The target is a DUF5104 domain-containing protein from Eubacteriales, a domain family named for its unknown function; the chain shown may be one domain of a longer protein. The site lies on neighbouring strands, around Ser32 to Ser38, Glu49 to His55, and Tyr64 to Tyr68. Beside them are a helix end at Val93 and Asn94 and a loop from Arg95 to Thr102. The surface is mixed: acidic at Asp34, Glu49 and Asp51, greasy at Met53, Phe98, Met99 and Trp100.

Target: MFSQNSKKDIEDINKQISSFFEFIDGDIQEYSGDCASSSENNNGNKRIELDGMYHISTSKNEYYLNFYMVYKADDVPSDIGLSKIEIATEQTVNRENFMWDTSENGIFVVRE

The binder is a nanobody, whose three CDR loops do most of the gripping. Its residues are numbered straight along the chain, not by an antibody scheme.

Starting binder, the first parent: EVQLVESGGGLVQAGGSLRLSCVASGIRLSIHVMAWYRQPPGNERDWVATIILEKPTYADSVKGRFTVSRDNAKNTLYLQMNSLEPEDTATYYCWDKNRKIWGQGTLVTVSS

Folding the sequences together gives this model.
Amino acid sequence: MFSQNSKKDIEDINKQISSFFEFIDGDIQEYSGDCASSSENNNGNKRIELDGMYHISTSKNEYYLNFYMVYKADDVPSDIGLSKIEIATEQTVNRENFMWDTSENGIFVVRE
Amino acid sequence: EVQLVESGGGLVQAGGSLRLSCVASGIRLSIHVMAWYRQPPGNERDWVATIILEKPTYADSVKGRFTVSRDNAKNTLYLQMNSLEPEDTATYYCWDKNRKIWGQGTLVTVSS
């Protein structure tokens, strides 16, 4: 479930989901990766975040997926949920100037 | 606060070896796209290598001589440099492509 702060328009999110699955070509054969949690306490208010990166091999291509979500946010409950998913082909991620897009929440395909 | 601190540079004779370290705080290196760059004296920063999860890629000029690795328990990225040549003289930087943050750099001088 996406966070309330990252979901301003259900129709836009549905388009992003569609673009995400259209971008992935072939059948998933293997995936590997890792994720990490971080937590903080601000005057008794806890925040727990998860981020991760996965390599995904399909029958036709190789992809890297980056995600960020907020599991707990006592100060800002509207942040709770999945904030960002980004996906790119292995070729795109291996470019010298590649960087994940950090400016906006949502589901994005990173083509450059 | 995210910080990257490089170390291990110094003076070495041609044909020698050095291992550079990049210690990170505030992030988990294992789930970020990390890179090494170098800046030869009087020149622009040049890409050296990138590591994504467990897969490194290298510039042609260093293939077979340099190896990137990381130690996730120590949150440290390494650059093993073998068969050093005078043209490898540069300040070496680690770069976090997720956070867009540079380290302060470590100077490597290769004497003939």

No laboratory binding measurement enters this text: structures and outcomes alike are computed. In every round the parent is the best design so far.

What does p.Ile31Arg do? Ile31, in CDR1 of the binder, packs against the target's Asp34, Cys35, Ala36 and Asp51.

Result: The replacement is predicted to bind worse, and the parent stays. The model settles on no reliable placement for Arg31, so its contacts cannot be read. A likely reason is that a long charged chain replaces a greasy one beside Cys35 and Ala36, even with acids nearby.

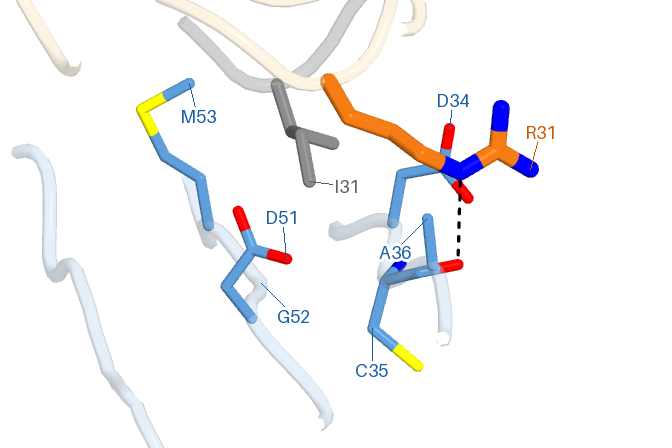
Close-up of p.Ile31Arg, old side chain gray and new one orange, with the target's Asp34, Cys35, Ala36, Asp51, Gly52 and Met53 in blue. Only one of the repeated predictions is pictured each time, with dashes for its possible hydrogen bonds; only those that persist from model to model count as bonds in the text.

Now consider CDR2 and p.Ile52Asn + p.Thr57Ser. The binder's Ile52 packs on the target's Met53, Tyr64 and Val93, while its Thr57 touches the target's Asn94. How does the pair fare?

Result: Predicted affinity falls by a large margin, and the parent is kept. Neither new side chain has a dependable modelled position. Polar Asn52 probably suits Met53 and Val93 less well than isoleucine does, but the two replacements were not separated.

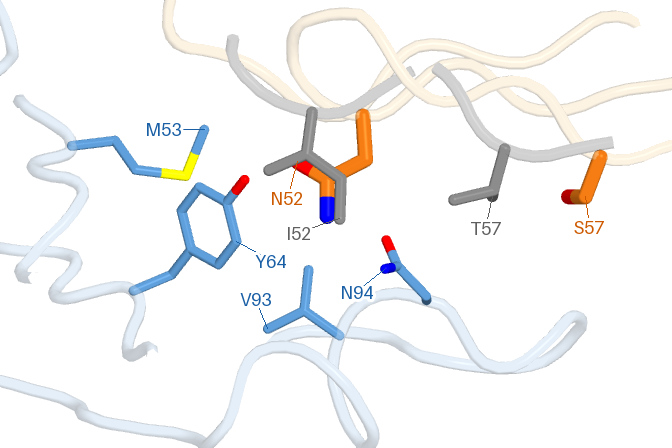
Close-up of p.Ile52Asn + p.Thr57Ser with the target's Met53, Tyr64, Val93 and Asn94.

In CDR3, the binder's Lys100 lies against the target's Met99. What follows from p.Lys100Asn?

Result: The design comes out ahead in the prediction and becomes the new parent. Asn100 still packs on Met99, and the backbone of the binder's Lys97 gains a hydrogen bond with the backbone of the target's Trp100. Perhaps the positive charge was of little use here, since Met99 offers it no partner.

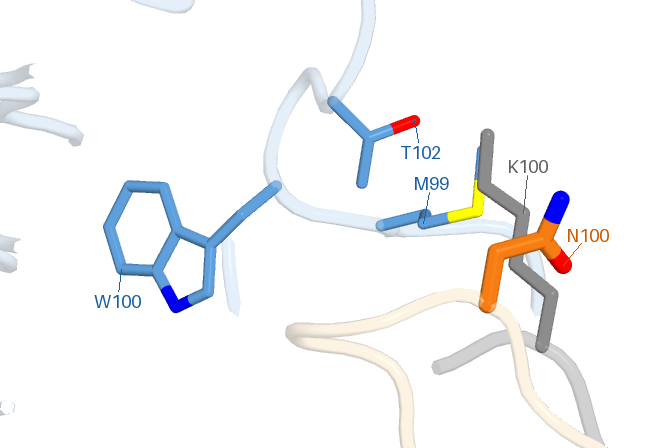
Close-up of p.Lys100Asn with the target's Met99, Trp100 and Thr102.

What happens with p.His32Phe + p.Val33Tyr + p.Lys97Leu? In the parent, the binder's His32 hydrogen-bonds to the target's Asp51 and Val33 packs on Met53. The side chain of Lys97 hydrogen-bonds to the target's backbone at Arg95, Glu96 and Phe98, and also packs on Phe98.

Result: This round comes out behind in the prediction, so the parent stands. The whole pose shifts. Phe32 spreads over the target from Asp34 to Met53, and Tyr33 reaches Met53, Phe98 and Trp100 and bonds to the backbone of Val93. Leu97, though, only grazes Phe98 and Met99, and the binder's Arg28 and Ile31 lose contacts. One plausible cost is that leucine cannot replace lysine's side-chain hydrogen bonds; the three effects remain entangled.

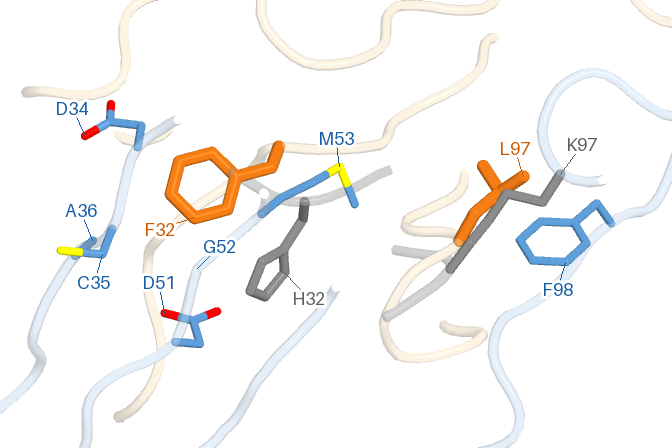
Close-up of p.His32Phe and p.Lys97Leu with the target's Asp34, Cys35, Ala36, Asp51, Gly52, Met53 and Phe98.

Would p.Ile31Leu + p.Trp95Tyr + p.Lys97Val change the ranking? Ile31 covers the target's Asp34, Cys35, Ala36 and Asp51; Trp95 packs on its Met99; Lys97 holds the loop backbone as before.

Result: The trio is predicted to bind worse than the parent, which is retained. Leu31 no longer packs on Asp51, Tyr95 keeps Met99, and Val97 packs on Met99 without lysine's hydrogen bonds. The binder's Tyr37 also loses its bond to the backbone of the target's Glu96. Lost polar contacts at position 97 may contribute, but no single replacement can be blamed.

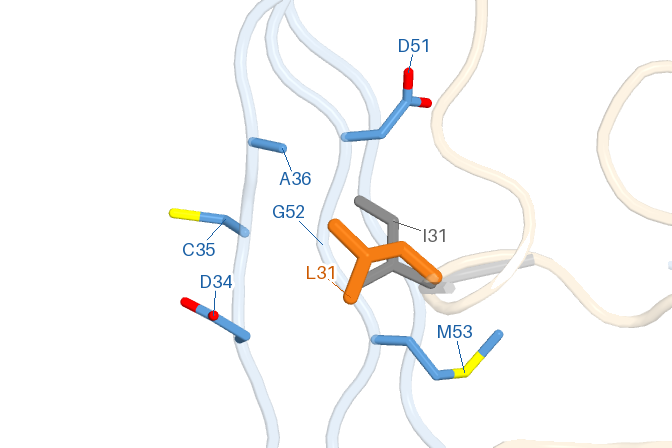
Close-up of p.Ile31Leu with the target's Asp34, Cys35, Ala36, Asp51, Gly52 and Met53.

The binder's Asn100 packs on the target's Met99. Does p.Asn100Leu help or hurt?

Result: Predicted affinity falls steeply, and the parent remains. No trustworthy position emerges for Leu100. The contacts leave this unexplained, since a greasy side chain might have been expected to suit methionine.

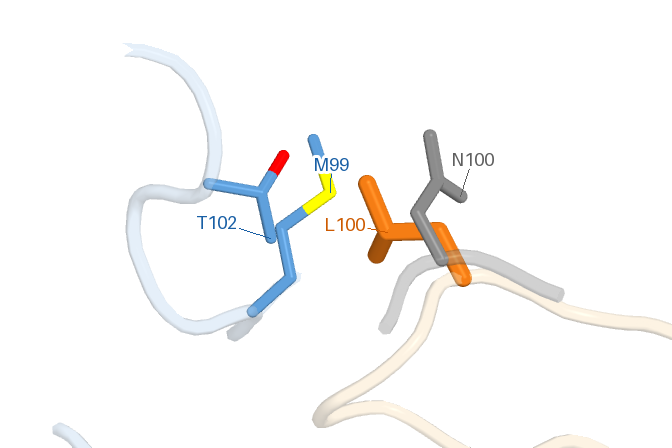
Close-up of p.Asn100Leu with the target's Met99 and Thr102.

What is the effect of p.Thr57Ala + p.Asn98Gln? Thr57 only brushes the target's Asn94, whereas Asn98, in CDR3, hydrogen-bonds to Asn66 and packs on Trp100.

Result: The double replacement comes out behind in the prediction, leaving the parent in place. Ala57 has no lasting contact, while Gln98 retains both of asparagine's partners. The listed contacts do not account for the drop, nor show which replacement matters.

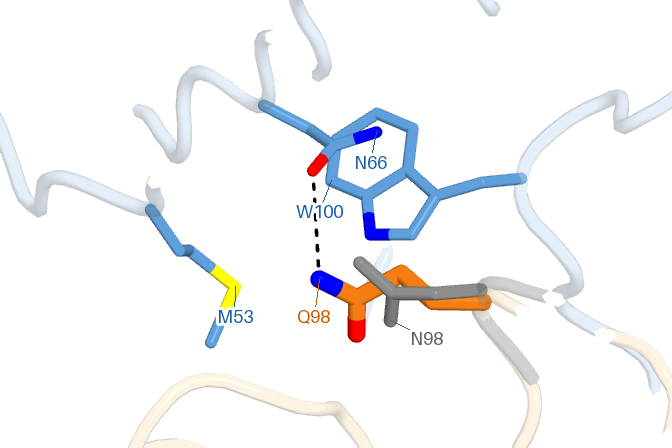
Close-up of p.Asn98Gln with the target's Met53, Asn66 and Trp100.

CDR1 is changed at two neighbouring positions by p.Ile31Lys + p.His32Tyr. Ile31 packs on the target's Asp34, Cys35, Ala36 and Asp51, and His32 hydrogen-bonds to Asp51. What comes of it?

Result: The pair is predicted to bind far worse, and the parent is unchanged. Neither new residue can be placed with confidence. As with arginine, a charged chain at position 31 may sit poorly beside Cys35 and Ala36, though Tyr32 could share the blame.

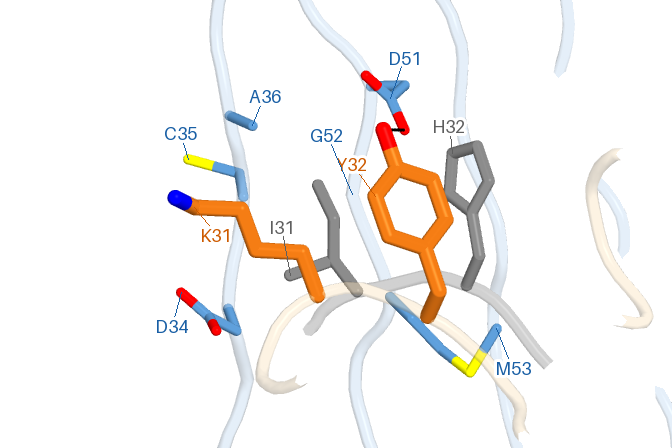
Close-up of p.Ile31Lys + p.His32Tyr with the target's Asp34, Cys35, Ala36, Asp51, Gly52 and Met53.

How does p.Ile31Val + p.Met34Ile perform? Ile31 has the same four target contacts as before; Met34 has no steady contact with the target.

Result: Predicted affinity rises by a large margin, and this design becomes the parent. Val31 keeps all four contacts, Ile34 still makes none, and the binder's His32 now also packs on the target's Asp51. Valine's smaller bulk may fit this spot better, but contacts alone do not explain so large a gain, and the credit is shared.

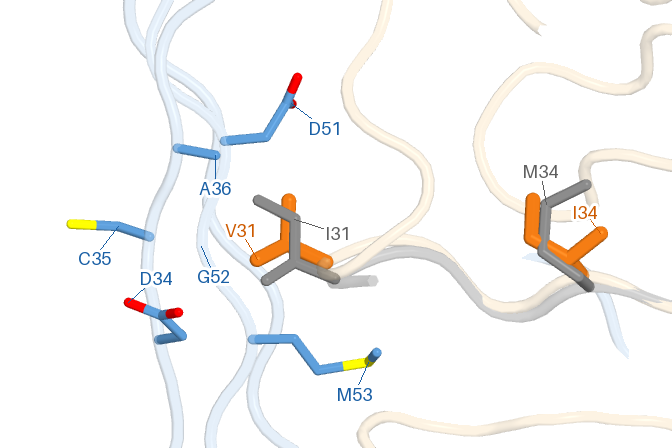
Close-up of p.Ile31Val + p.Met34Ile with the target's Asp34, Cys35, Ala36, Asp51, Gly52 and Met53.

Can p.Gly26Thr + p.Val33Ile move the prediction? The backbone of the binder's Gly26 hydrogen-bonds to the target's Ser38, and Val33 packs on Met53.

Result: The outcome is about level, so the parent is kept. Thr26 keeps the backbone bond and adds Glu40; Ile33 adds Phe98 and Trp100. Elsewhere, the binder's Ile52 loses Val93 and its Lys55 loses a salt bridge with the target's Glu90. The contacts are rearranged without a clear net benefit.

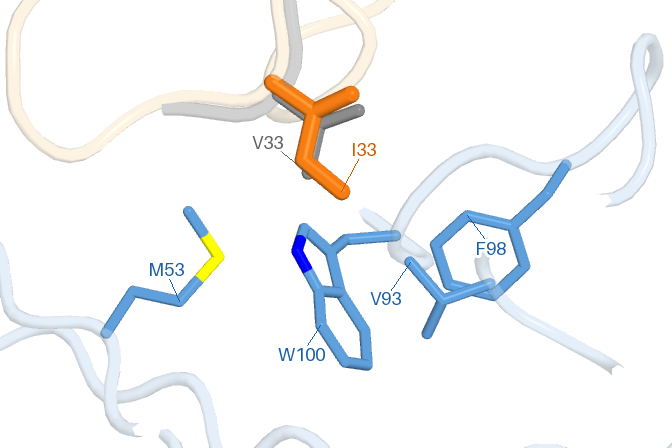
Close-up of p.Val33Ile with the target's Met53, Val93, Phe98 and Trp100.

What if CDR2 is included, as p.Gly26Thr + p.Val33Ile + p.Glu54Asp? Gly26 and Val33 have the parent contacts just described, and Glu54 has no steady contact with the target.

Result: Again the prediction barely differs from the parent, which stays. Thr26 and Ile33 gain the same neighbours, with the same losses at Ile52 and Lys55. Asp54 touches nothing steadily, and it preserves the negative charge, which fits the lack of change.

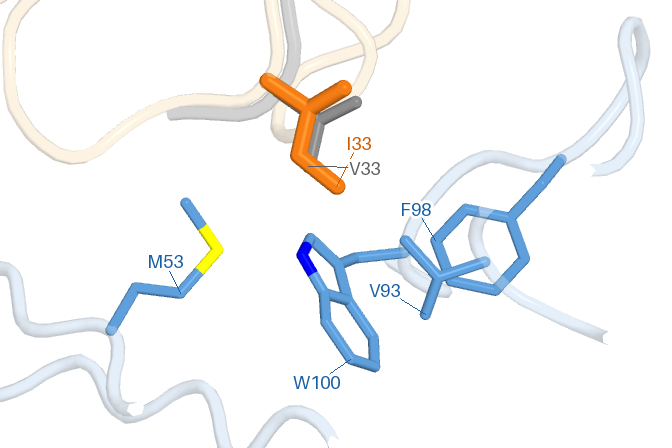
Close-up of p.Val33Ile with the target's Met53, Val93, Phe98 and Trp100.

And p.Val33Ile by itself, starting from a valine that packs on the target's Met53?

Result: It matches the parent in the prediction, and the parent is retained. Ile33 reaches Phe98 and Trp100 as well as Met53. Both side chains are greasy and similar in shape, so the extra contact may simply add little.

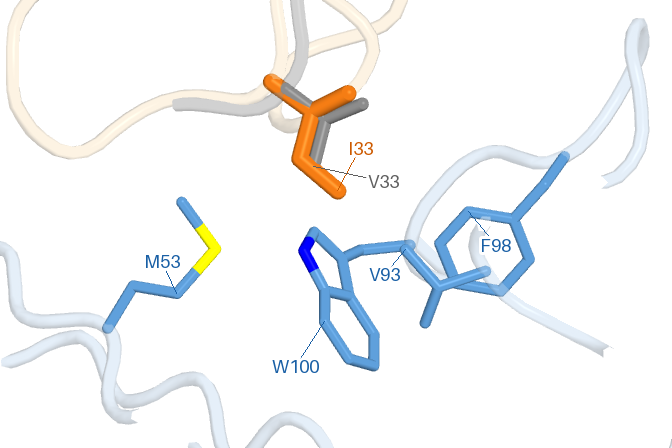
Close-up of p.Val33Ile with the target's Met53, Val93, Phe98 and Trp100.

Consider p.Gly26Thr + p.Leu29Ala + p.Val33Ile. Leu29 makes no steady contact with the target; Gly26 bonds through its backbone to Ser38, and Val33 packs on Met53. Where does this combination land?

Result: It comes out ahead in the prediction and is the new parent. Ile33 gains Phe98 and Trp100, while Thr26 now merely grazes Ser38. The binder's Arg28 gains contacts with the target's Ser37 and Ser38, but Ile52 loses Met53 and Val93, and Arg99 loses a salt bridge with Glu49. Because the same design without p.Leu29Ala is level with its parent, alanine appears to matter in this setting. Its small size may ease the arrangement of neighbouring Arg28.

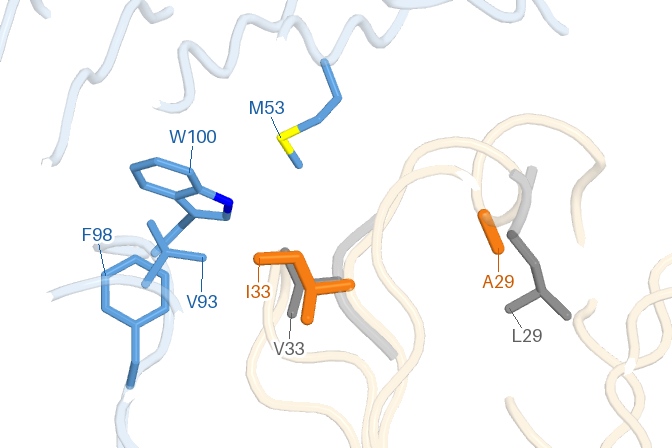
Close-up of p.Val33Ile and p.Leu29Ala with the target's Met53, Val93, Phe98 and Trp100.

The binder's Asn98 hydrogen-bonds to the target's Asn66 and packs on Trp100. What does p.Asn98Leu do?

Result: The replacement is predicted to bind far worse, so the parent holds. Leu98 still packs on Trp100 but has lost the bond to Asn66. Arg28 and His32 also give up some contacts. A greasy side chain cannot make asparagine's hydrogen bond, a probable part of the penalty.

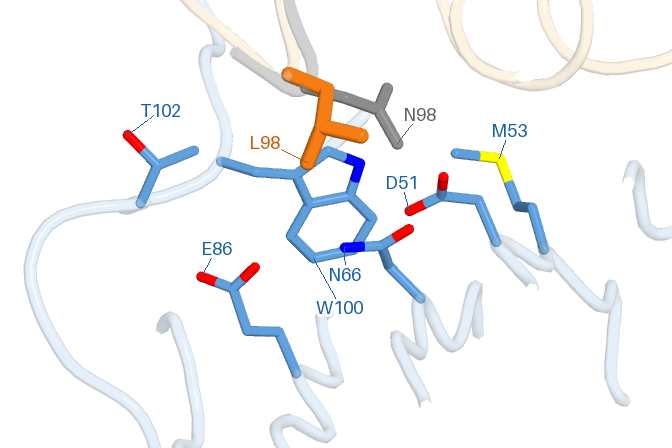
Close-up of p.Asn98Leu with the target's Asp51, Met53, Asn66, Glu86, Trp100 and Thr102.

How does p.Arg28Lys + p.Val31Phe + p.Trp95Phe compare? Arg28 packs along the target's Ala36 to Ser38 and Glu49 to Asp51, with a hydrogen bond to Ser38 and salt bridges to Glu49 and Asp51. Val31 packs on Asp34, Cys35, Ala36 and Asp51, and Trp95 on Met99.

Result: Predicted affinity falls sharply, and the parent is kept. Lys28 is left with one salt bridge, to Asp34. Phe31 keeps valine's contacts and adds Gly52, while Phe95 still packs on Met99. Phenylalanine's bulk at position 31 may disturb the fit, though this round cannot isolate it.

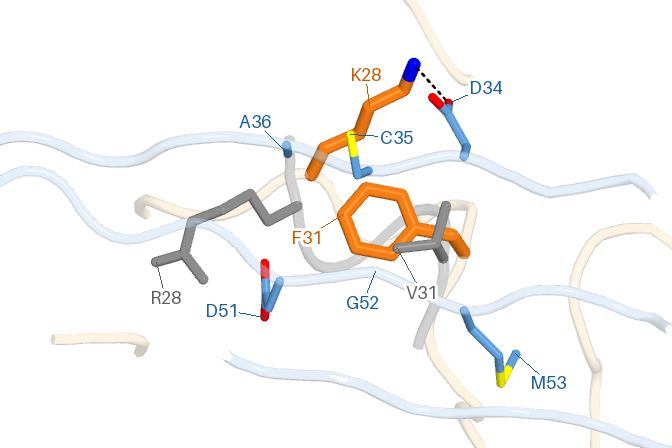
Close-up of p.Arg28Lys and p.Val31Phe, the old binder laid onto the new pose, with the target's Asp34, Cys35, Ala36, Asp51, Gly52 and Met53.

What about p.Ala29Leu + p.Val31Phe? Ala29 has no steady target contact, and Val31 has the four listed above.

Result: This pair comes out far behind in the prediction; the parent remains. Phe31 swaps Asp51 for Gly52, and Leu29 touches nothing steadily. Arg28 loses its hydrogen bond to Ser38 and its salt bridge with Glu49, although Arg99 gains one there. The added bulk probably disfavors Arg28's arrangement, but either replacement could be responsible.

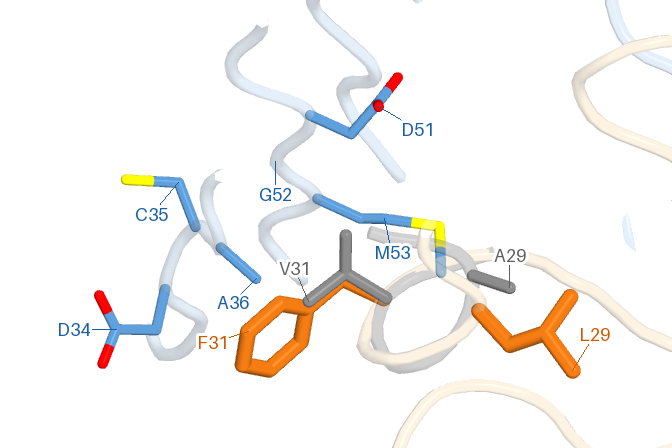
Close-up of p.Val31Phe + p.Ala29Leu with the target's Asp34, Cys35, Ala36, Asp51, Gly52 and Met53.

In CDR3, what does p.Asn98Lys + p.Arg99Lys achieve? Asn98 bonds to the target's Asn66 and packs on Trp100; Arg99 forms a salt bridge with Asp51.

Result: The pair is predicted to bind worse, and the parent stays. Lys98 keeps those partners, adds a salt bridge with Asp51 and bonds to the backbone of Phe67. Lys99 just grazes Thr102. The Asp51 bridge has thus passed from one residue to the other, perhaps with little net gain; the contacts do not explain the decline itself.

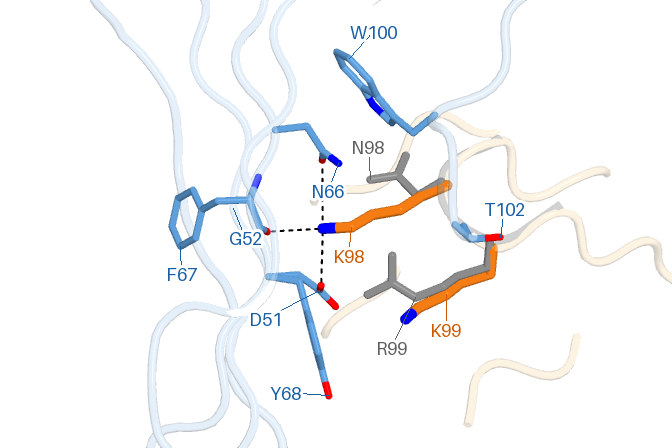
Close-up of p.Asn98Lys + p.Arg99Lys with the target's Asp51, Gly52, Asn66, Phe67, Tyr68, Trp100 and Thr102.

Finally for CDR1, does p.Arg28Lys alone matter, given arginine's broad contacts and its salt bridges to the target's Glu49 and Asp51?

Result: There is no real change in the prediction, and the parent is kept. Lys28 still packs on Ala36, Ser37, Ser38 and Asp51, bonds to Ser38 and bridges to Glu49, though it gives up the Asp51 bridge. Keeping the positive charge is a likely reason for the tie.

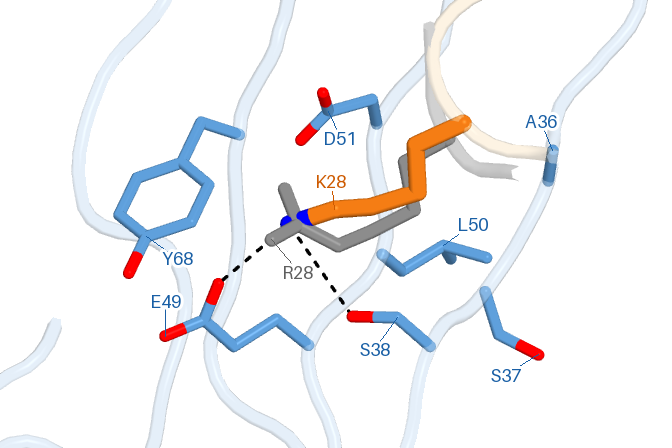
Close-up of p.Arg28Lys with the target's Ala36, Ser37, Ser38, Glu49, Leu50, Asp51 and Tyr68.

The overall best is therefore the parent from the p.Gly26Thr + p.Leu29Ala + p.Val33Ile round, which also carries p.Ile31Val, p.Met34Ile and p.Lys100Asn. It is predicted to bind far better than the starting binder.

Best design: EVQLVESGGGLVQAGGSLRLSCVASTIRASVHIIAWYRQPPGNERDWVATIILEKPTYADSVKGRFTVSRDNAKNTLYLQMNSLEPEDTATYYCWDKNRNIWGQGTLVTVSS

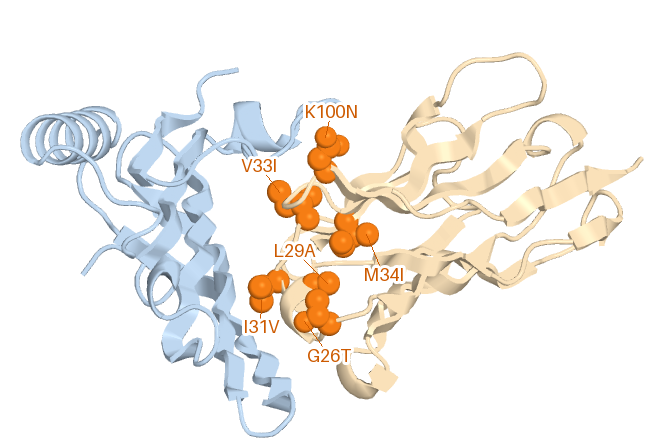
The whole final complex, target pale blue and binder pale orange, with side chains that differ from the start as orange spheres.

What does this target want from a binder? In CDR1, the predictions favor a positive charge at position 28, as arginine or lysine, facing the target's Glu49 and Asp51. They favor compact, greasy valine at 31, against Cys35 and Ala36. Arginine there is predicted to be worse; lysine, leucine and phenylalanine also appear only in losing designs, but always with other replacements. Valine and isoleucine serve about equally at 33, near Met53. Alanine at 29 seems helpful without touching the target, so a residue's effect on its neighbours can count too.

In CDR2, greasy Ile52 looks worth keeping, though its polar substitute was tried only in a pair. In CDR3, the predictions favor asparagine at 98, beside Asn66 and Trp100, and at 100, beside Met99; leucine does badly at both. Lys97 is best kept for its bonds to the target's loop backbone, with some doubt because its replacements always came in company. Above all, avoid judging by contact alone: several designs keep or gain contacts and still fall behind in the prediction.